Nanobody side chains at a helical site on an ArsR family regulator

The chemical problem at this site was a mixed surface: helices bearing greasy isoleucine and leucine side chains among charged arginines, lysines and glutamates. Covering hydrocarbon is generally favorable, whereas taking water away from a charge has a cost. The target was an ArsR family transcriptional regulator from Archaeoglobaceae, and the binder was a 122-residue nanobody.

Target sequence: MREVIRMFVRDLDLIRFIEGNNGICISDVARRLKMPYSTAYVKVHRLEKAGLLDFEYVSGKKTIKLTETAIELIQALEMIEREKKELKH

Starting nanobody: QVQLQESGGGLVQAGGSLRLSCAASGNIFNIIFQGWYRQAPGKEREFVAGIIGGGGTIYADSVKGRFTISRDNAKNTVYLQMNSLKPEDTAVYYCAVFQVDLPNPYQFKTYWGQGTQVTVSS

Predicted complex (target, then binder):
């Protein structure tokens, strides 16, 4: 679990991008985030190994989706961010 | 800056039950994870069960269906209900808290309790 959360906070920008663009492939990640394909490949597979991403075949295309664990962690961060905002009001 | 106090360990017969508690105090903001690890003699510390900050629960396969984690947010306390205990559950059980510091890419801080001994006799 500790390593899962370490990977989550390290690649948070990528995870949030995938949340907003569910069902894309690795080449879309590379193009949209302006990184080399090899970099996107390594990051995506690292997150899949950590249990934060899964691959799904939709109409013959290998697409990326968030796991339930990644969604729960995003929701936890959103609650933390909301609580900070409310305390400052 | 987070202080953790475990309680509830002890000696129990196989098939019995125990309930562990972990009270968190101090700077308890930005907690993304609260849970339990355990360490048996001669083994590495291993994950048991946890609550992700929004309430999602996660369990090690070896304890699924036997252990239940819960949290009392008003007391900042997590509980581990351990049922159908086996001799292989014998270990020191450690409370763990992971705290994040946003908004930039961060490492999180890990806090551990002192541990509570659970001994399951056959």
């Amino acid at each position: 679990m500790r390593e899962v959360i370490r990977m989550f906070v390290r690649d948070l920008d990528l995870i949030r991008f995938i949340e907003g663009n569910n069902g894309i492939c690795i080449s879309d990640v590379a193009r949209r985030l302006k990184m080399p394909y090899s970099t996107a490949y390594v990051k995506v597979h690292r997150l899949e190994k950590a249990g934060l991403l899964d691959f799904e075949y939709v109409s013959g295309k290998k697409t990326i989706k968030l796991t339930e664990t990644a969604i729960e962690l995003i929701q936890a961060l959103e609650m933390i961010e909301r609580e900070k905002k409310e305390l400052k009001h | 800056q987070v202080q953790l106090q475990e309680s509830g360990g002890g000696l129990v017969q196989a098939g019995g039950s125990l309930r562990l508690s972990c009270a968190a105090s101090g700077n308890i903001f930005n907690i993304i994870f609260q849970g339990w690890y355990r360490q048996a003699p001669g083994k590495e510390r291993e994950f048991v069960a946890g609550i992700i900050g929004g309430g999602g629960t996660i369990y090690a396969d070896s304890v699924k269906g036997r252990f239940t984690i819960s949290r009392d947010n008003a007391k900042n306390t997590v509980y581990l209900q351990m049922n159908s205990l086996k001799p292989e559950d014998t270990a020191v059980y450690y409370c763990a808290v992971f705290q994040v510091d946003l908004p930039n890419p961060y490492q999180f801080k890990t806090y551990w309790g002192q541990g509570t001994q659970v001994t399951v006799s056959s």

All structures and binding outcomes here were computed, and none came from an assay. Numbering runs sequentially along each chain, without an antibody scheme. Every edit was made in the nanobody, and "the parent" means the best design at that point.

1. F98I changed a CDR3 phenylalanine that lay against target Arg2 and Ile5. The design was predicted to underperform the parent. No reliable bound structure emerged, so it was only a guess that isoleucine covered these side chains less well than a flat ring.

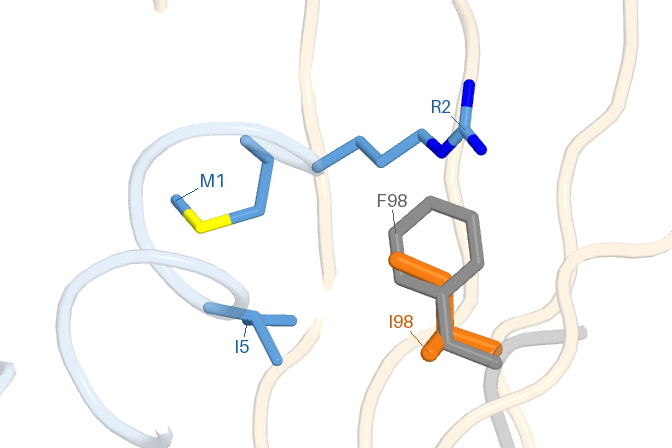
F98I near target Met1, Arg2 and Ile5, with the old side chain gray, the new one orange and target residues blue. Throughout, dashed lines are the polar contacts of just the one model drawn; the discussion ignores those that don't recur across predictions.

2. F108Y added a hydroxyl to the CDR3 ring touching target Arg2, Ile5 and Arg6. Relative to the parent, this gave a poorer predicted binder. Its placement was uncertain, though burying an unpartnered hydroxyl could have been costly.

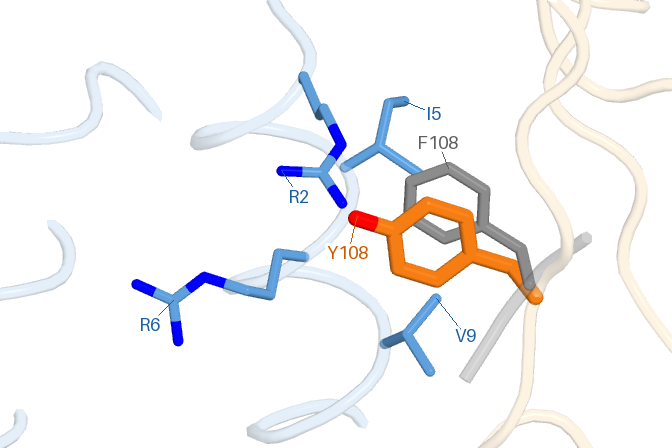
F108Y with target Arg2, Ile5, Arg6 and Val9.

3. L102E put an acid in CDR3 where leucine had met target Leu77 and Glu81. Carrying it, the nanobody was expected to bind more weakly than the parent. The pose was unreliable, but a carboxylate would plausibly suit neither a greasy neighbor nor another acid.

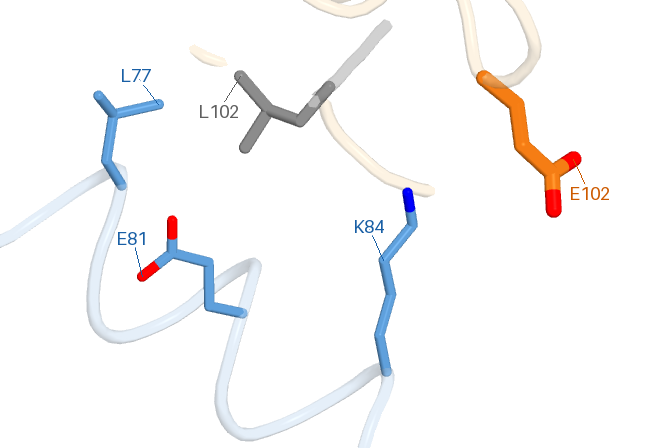
L102E, laid onto the earlier design's pose, with target Leu77, Glu81 and Lys84.

4. G56D and I58W came together in CDR2, where Gly56 had grazed target Glu72 and Ile58 had rested on target Met1. The pair fell short of the parent in the prediction and gave no dependable structure. Charge repulsion and crowding by tryptophan were both possible, and could not be separated.

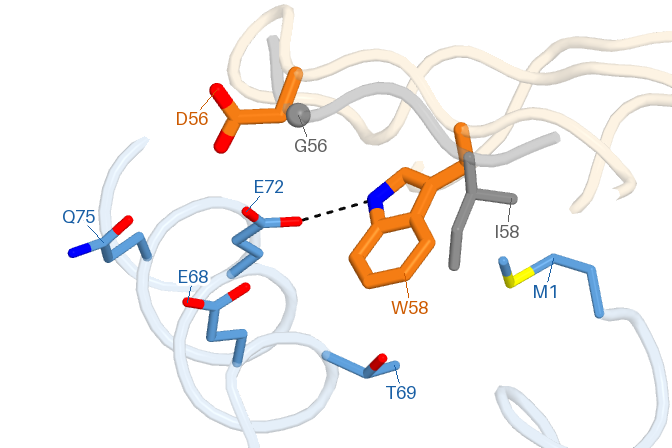
I58W and G56D with target Met1, Glu68, Thr69, Glu72 and Gln75.

5. I32V shortened a CDR1 side chain that contacted target Ile5, Leu73 and Leu77. The edit made a poorer modelled binder than the parent. Its contacts could not be assigned, but valine may have lacked the reach for this hydrophobic patch.

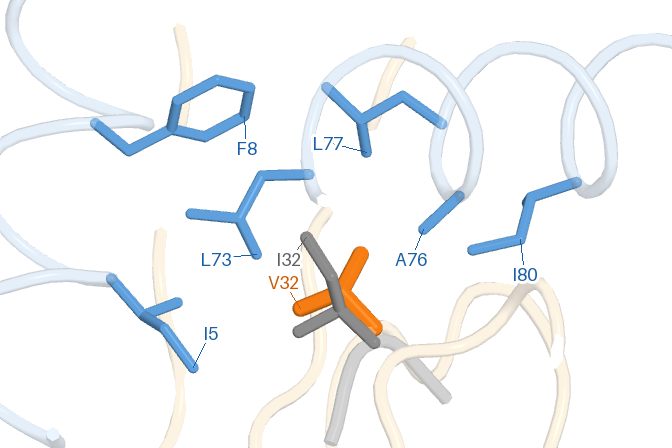
I32V with target Ile5, Phe8, Leu73, Ala76, Leu77 and Ile80.

6. T110E replaced a CDR3 threonine that only brushed target Arg2. With it, the nanobody was predicted to bind far more strongly, and this design became the parent. Glu110 lay against Arg2 and formed a salt bridge, the likely source of the gain. Elsewhere, binder Ile32, Pro105 and Tyr106 picked up target Phe8, Leu77 and Leu12 respectively, while Ile32 left target Ile5 and binder Phe108 left target Arg2.

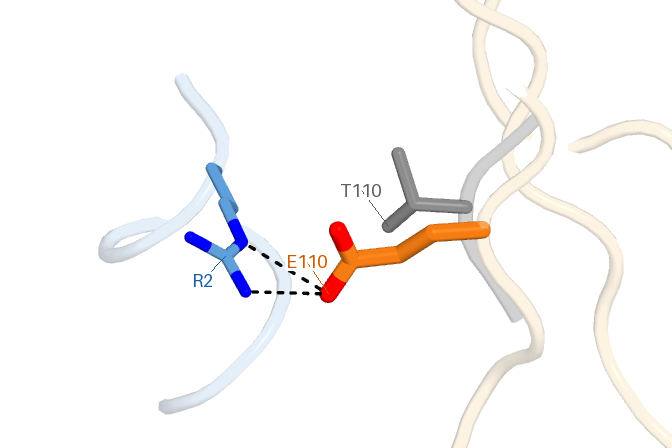
T110E with target Arg2.

7. V100K introduced a charge where a CDR3 valine sat against target Ile80. In the computed comparison it underperformed the parent by a wide margin. No trustworthy pose resulted, but stripping water from lysine beside a hydrocarbon surface was a plausible penalty.

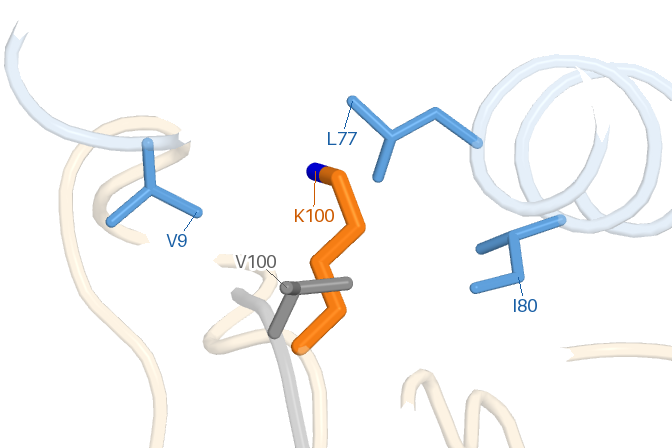
V100K with target Val9, Leu77 and Ile80.

8. I52V trimmed the CDR2 residue spanning target Met1, Glu72 and Leu73. Compared with the parent, predicted binding was poorer. Valine kept Glu72 and Leu73 but lost Met1, suggesting that isoleucine's extra carbon was needed to reach all three.

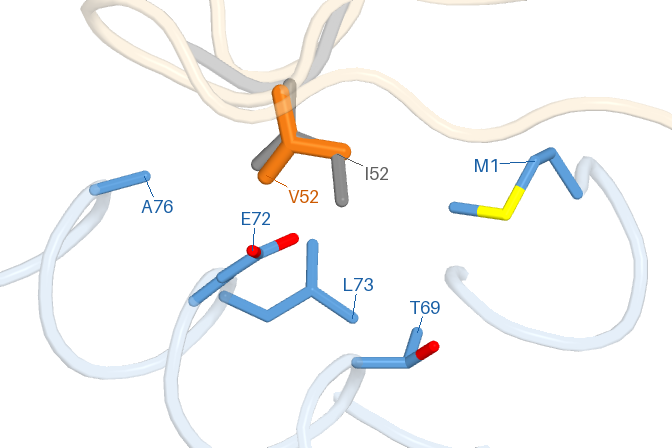
I52V with target Met1, Thr69, Glu72, Leu73 and Ala76.

9. N30I swapped a CDR1 asparagine lying on target Ile80 for a hydrophobic residue. Carrying this edit, the nanobody was expected to be a far weaker binder than the parent. The complex could not be modelled confidently. Perhaps a side chain branching so near the backbone did not fit the loop.

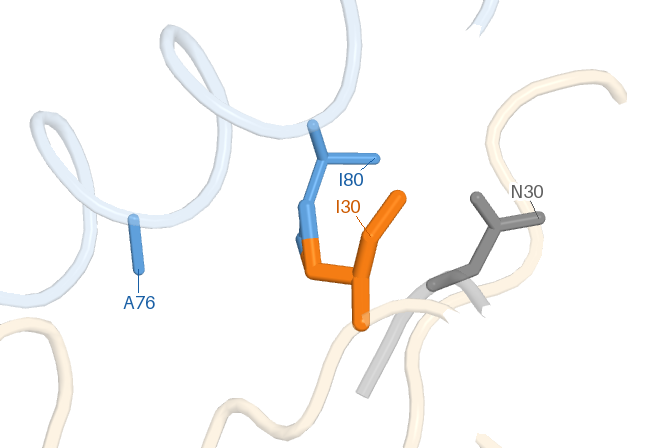
N30I with target Ala76 and Ile80.

10. V100I enlarged the CDR3 valine beside target Ile80. The design roughly matched the parent in the prediction and was not kept. Ile100 reached target Leu77 as well as Ile80, but binder Ile32 lost target Phe8, and binder Leu102 lost its backbone hydrogen bond to target Lys84. Gains and losses may have cancelled.

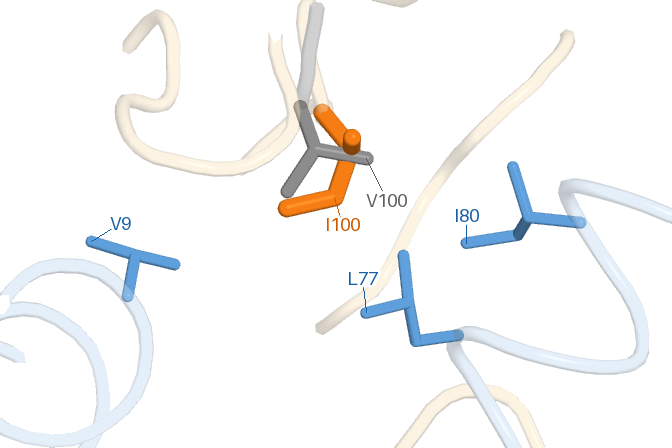
V100I with target Val9, Leu77 and Ile80.

11. N30K and Y106M were combined. Asn30 had touched target Ile80, while Tyr106 in CDR3 had contacted target Leu12 and Asp13, hydrogen bonding to the latter. Relative to the parent, the pair made a poorer predicted binder. Lys30 kept Ile80 but sat near the like charge of target Lys84, and Met106 merely skimmed target Val9. Binder Leu102 and Pro105 also lost packing against target Lys84 and Leu12 respectively. Repulsion, loss of the tyrosine, or both could have been responsible.

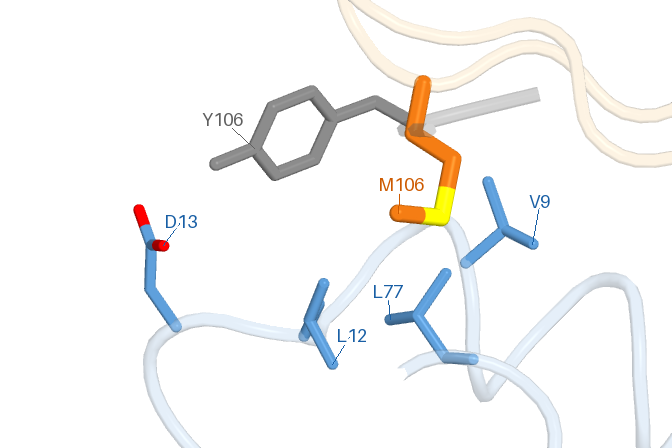
Y106M with target Val9, Leu12, Asp13 and Leu77.

12. G54W and F108M altered a CDR2 glycine in marginal contact with target Ala76 and Met79, and the ring covering target Ile5, Arg6 and Val9. With both, the nanobody was expected to bind about as well as the parent, which stayed. Trp54 lay across target Met79, Ile80 and Glu83, while Met108 held Ile5 and Arg6 but lost Val9. The edits may have offset each other, or each mattered little.

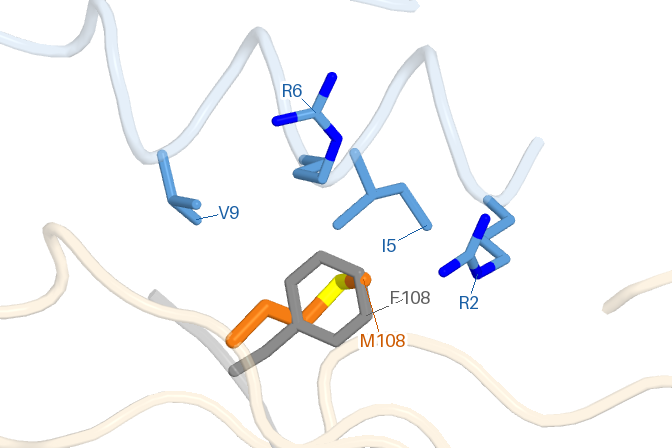
F108M with target Arg2, Ile5, Arg6 and Val9.

13. N30G and I32L both fell in CDR1, where Asn30 had met target Ile80 and Ile32 had met target Phe8 and Leu73. The design was computed to outperform the parent and replaced it. Gly30 hardly reached Ile80, Leu32 settled on target Leu73 and Ala76, and binder Phe29 gained target Ile80, Glu83 and Lys84. Glycine may have freed the loop to bring that ring in, although neither edit was tested alone.

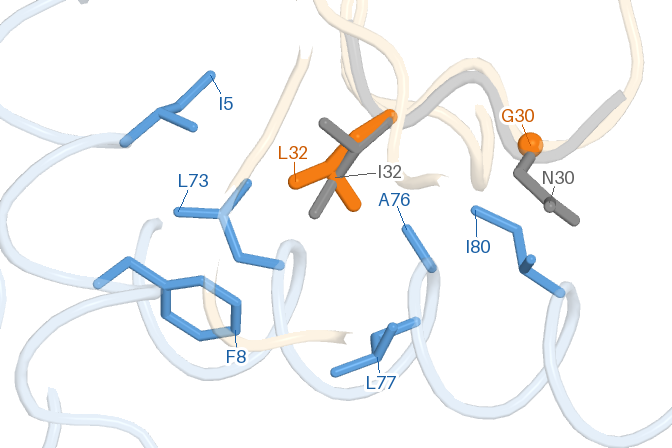
I32L and N30G with target Ile5, Phe8, Leu73, Ala76, Leu77 and Ile80.

14. G56L and F108V changed the glycine at the edge of target Glu72 and the ring over target Ile5, Arg6 and Val9. Against the parent, they made a poorer modelled binder. Leu56 reached target Glu68 and Glu72, but Val108 lost Arg6. Binder Pro105 also came off target Leu12 and Leu77, and binder Tyr106 lost its packing with target Asp13. These CDR3 losses may have outweighed the added CDR2 contact.

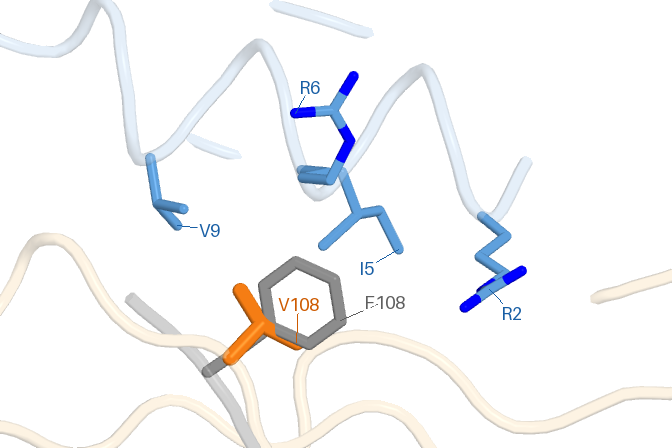
F108V with target Arg2, Ile5, Arg6 and Val9.

15. F108V alone removed the same ring from target Ile5, Arg6 and Val9. Carrying it, the nanobody was predicted to bind more weakly than the parent. Valine again missed Arg6, though binder Leu32 gained target Phe8. The edit was thus unfavorable without G56L, probably because valine was too short to span the patch.

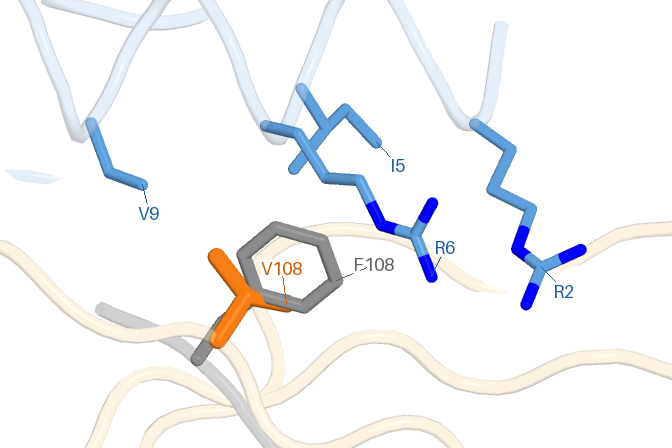
F108V beside target Arg2, Ile5, Arg6 and Val9.

16. F98I was tried on the current parent, where Phe98 still lay against target Arg2 and Ile5. Its predicted standing was far below the parent's. Isoleucine kept both partners, binder Val100 gained target Ile80, and binder Tyr106 traded packing with target Asp13 for Val9. These contacts did not explain so large a drop, though a ring can interact with arginine's charge in a way isoleucine cannot.

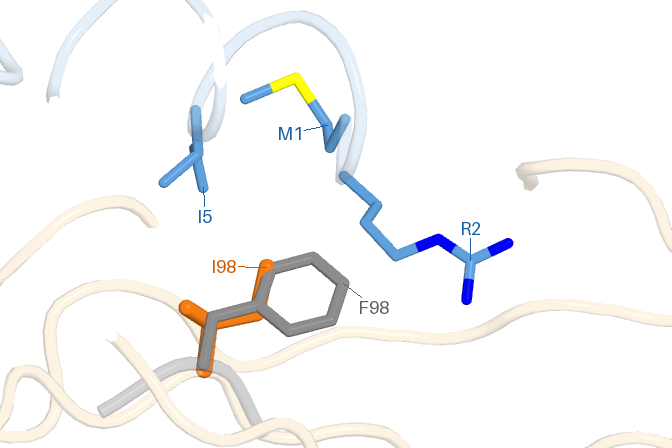
F98I with target Met1, Arg2 and Ile5.

17. P103D replaced a CDR3 proline that scarcely met target Lys84. Relative to the parent, it gave a poorer predicted binder. Asp103 found no lasting partner, binder Leu32 shifted from target Leu73 and Ala76 to Ile80, and binder Val100 gained target Ile80 as Leu102 lost it. Proline's rigidity may have helped position the loop.

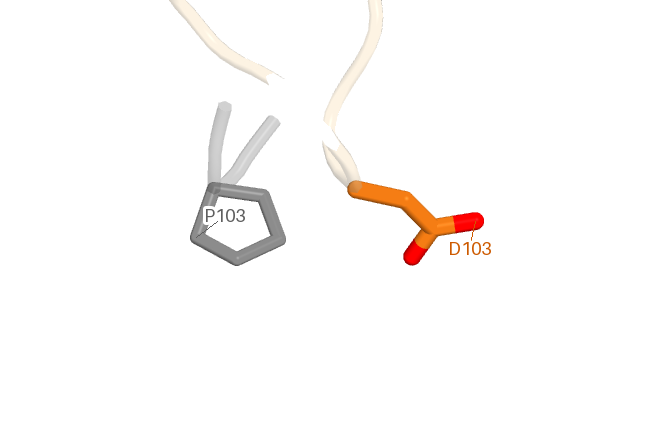
P103D, with the old binder laid onto the new pose and no target residue close enough to draw.

The best overall was design 13, carrying N30G, I32L and T110E. It was predicted to bind far better than the starting nanobody, with a confidently modelled interface.

Final nanobody: QVQLQESGGGLVQAGGSLRLSCAASGNIFGILFQGWYRQAPGKEREFVAGIIGGGGTIYADSVKGRFTISRDNAKNTVYLQMNSLKPEDTAVYYCAVFQVDLPNPYQFKEYWGQGTQVTVSS

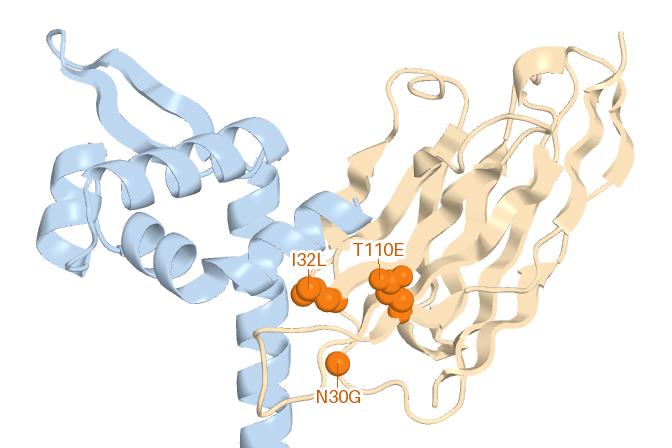
The final complex, with the target pale blue, the binder pale orange and side chains that differ from the start as orange spheres.

The predictions favored a mostly hydrophobic binding face with a few well-placed polar partners. Target Arg2 was best served by binder Glu110 and an aromatic Phe98, with framework Tyr37 hydrogen bonding to its backbone. Binder Phe33, Phe47, Ile52 and Ile58 gathered around target Met1. Binder Phe108 spanned target Ile5, Arg6 and Val9, while binder Pro105 and Tyr106 covered target Leu12, the tyrosine also hydrogen bonding to target Asp13.

Along the target helix from Leu73 to Leu87, the predictions favored binder Leu102, valine or isoleucine at 100, and Gly30 paired with Leu32, a combination that brought Phe29 into contact. They disfavored lysine at binder position 100, glutamate at 102, isoleucine at 30 or 98, tyrosine at 108, aspartate in place of Pro103, and shortening to valine at 32, 52 or 108.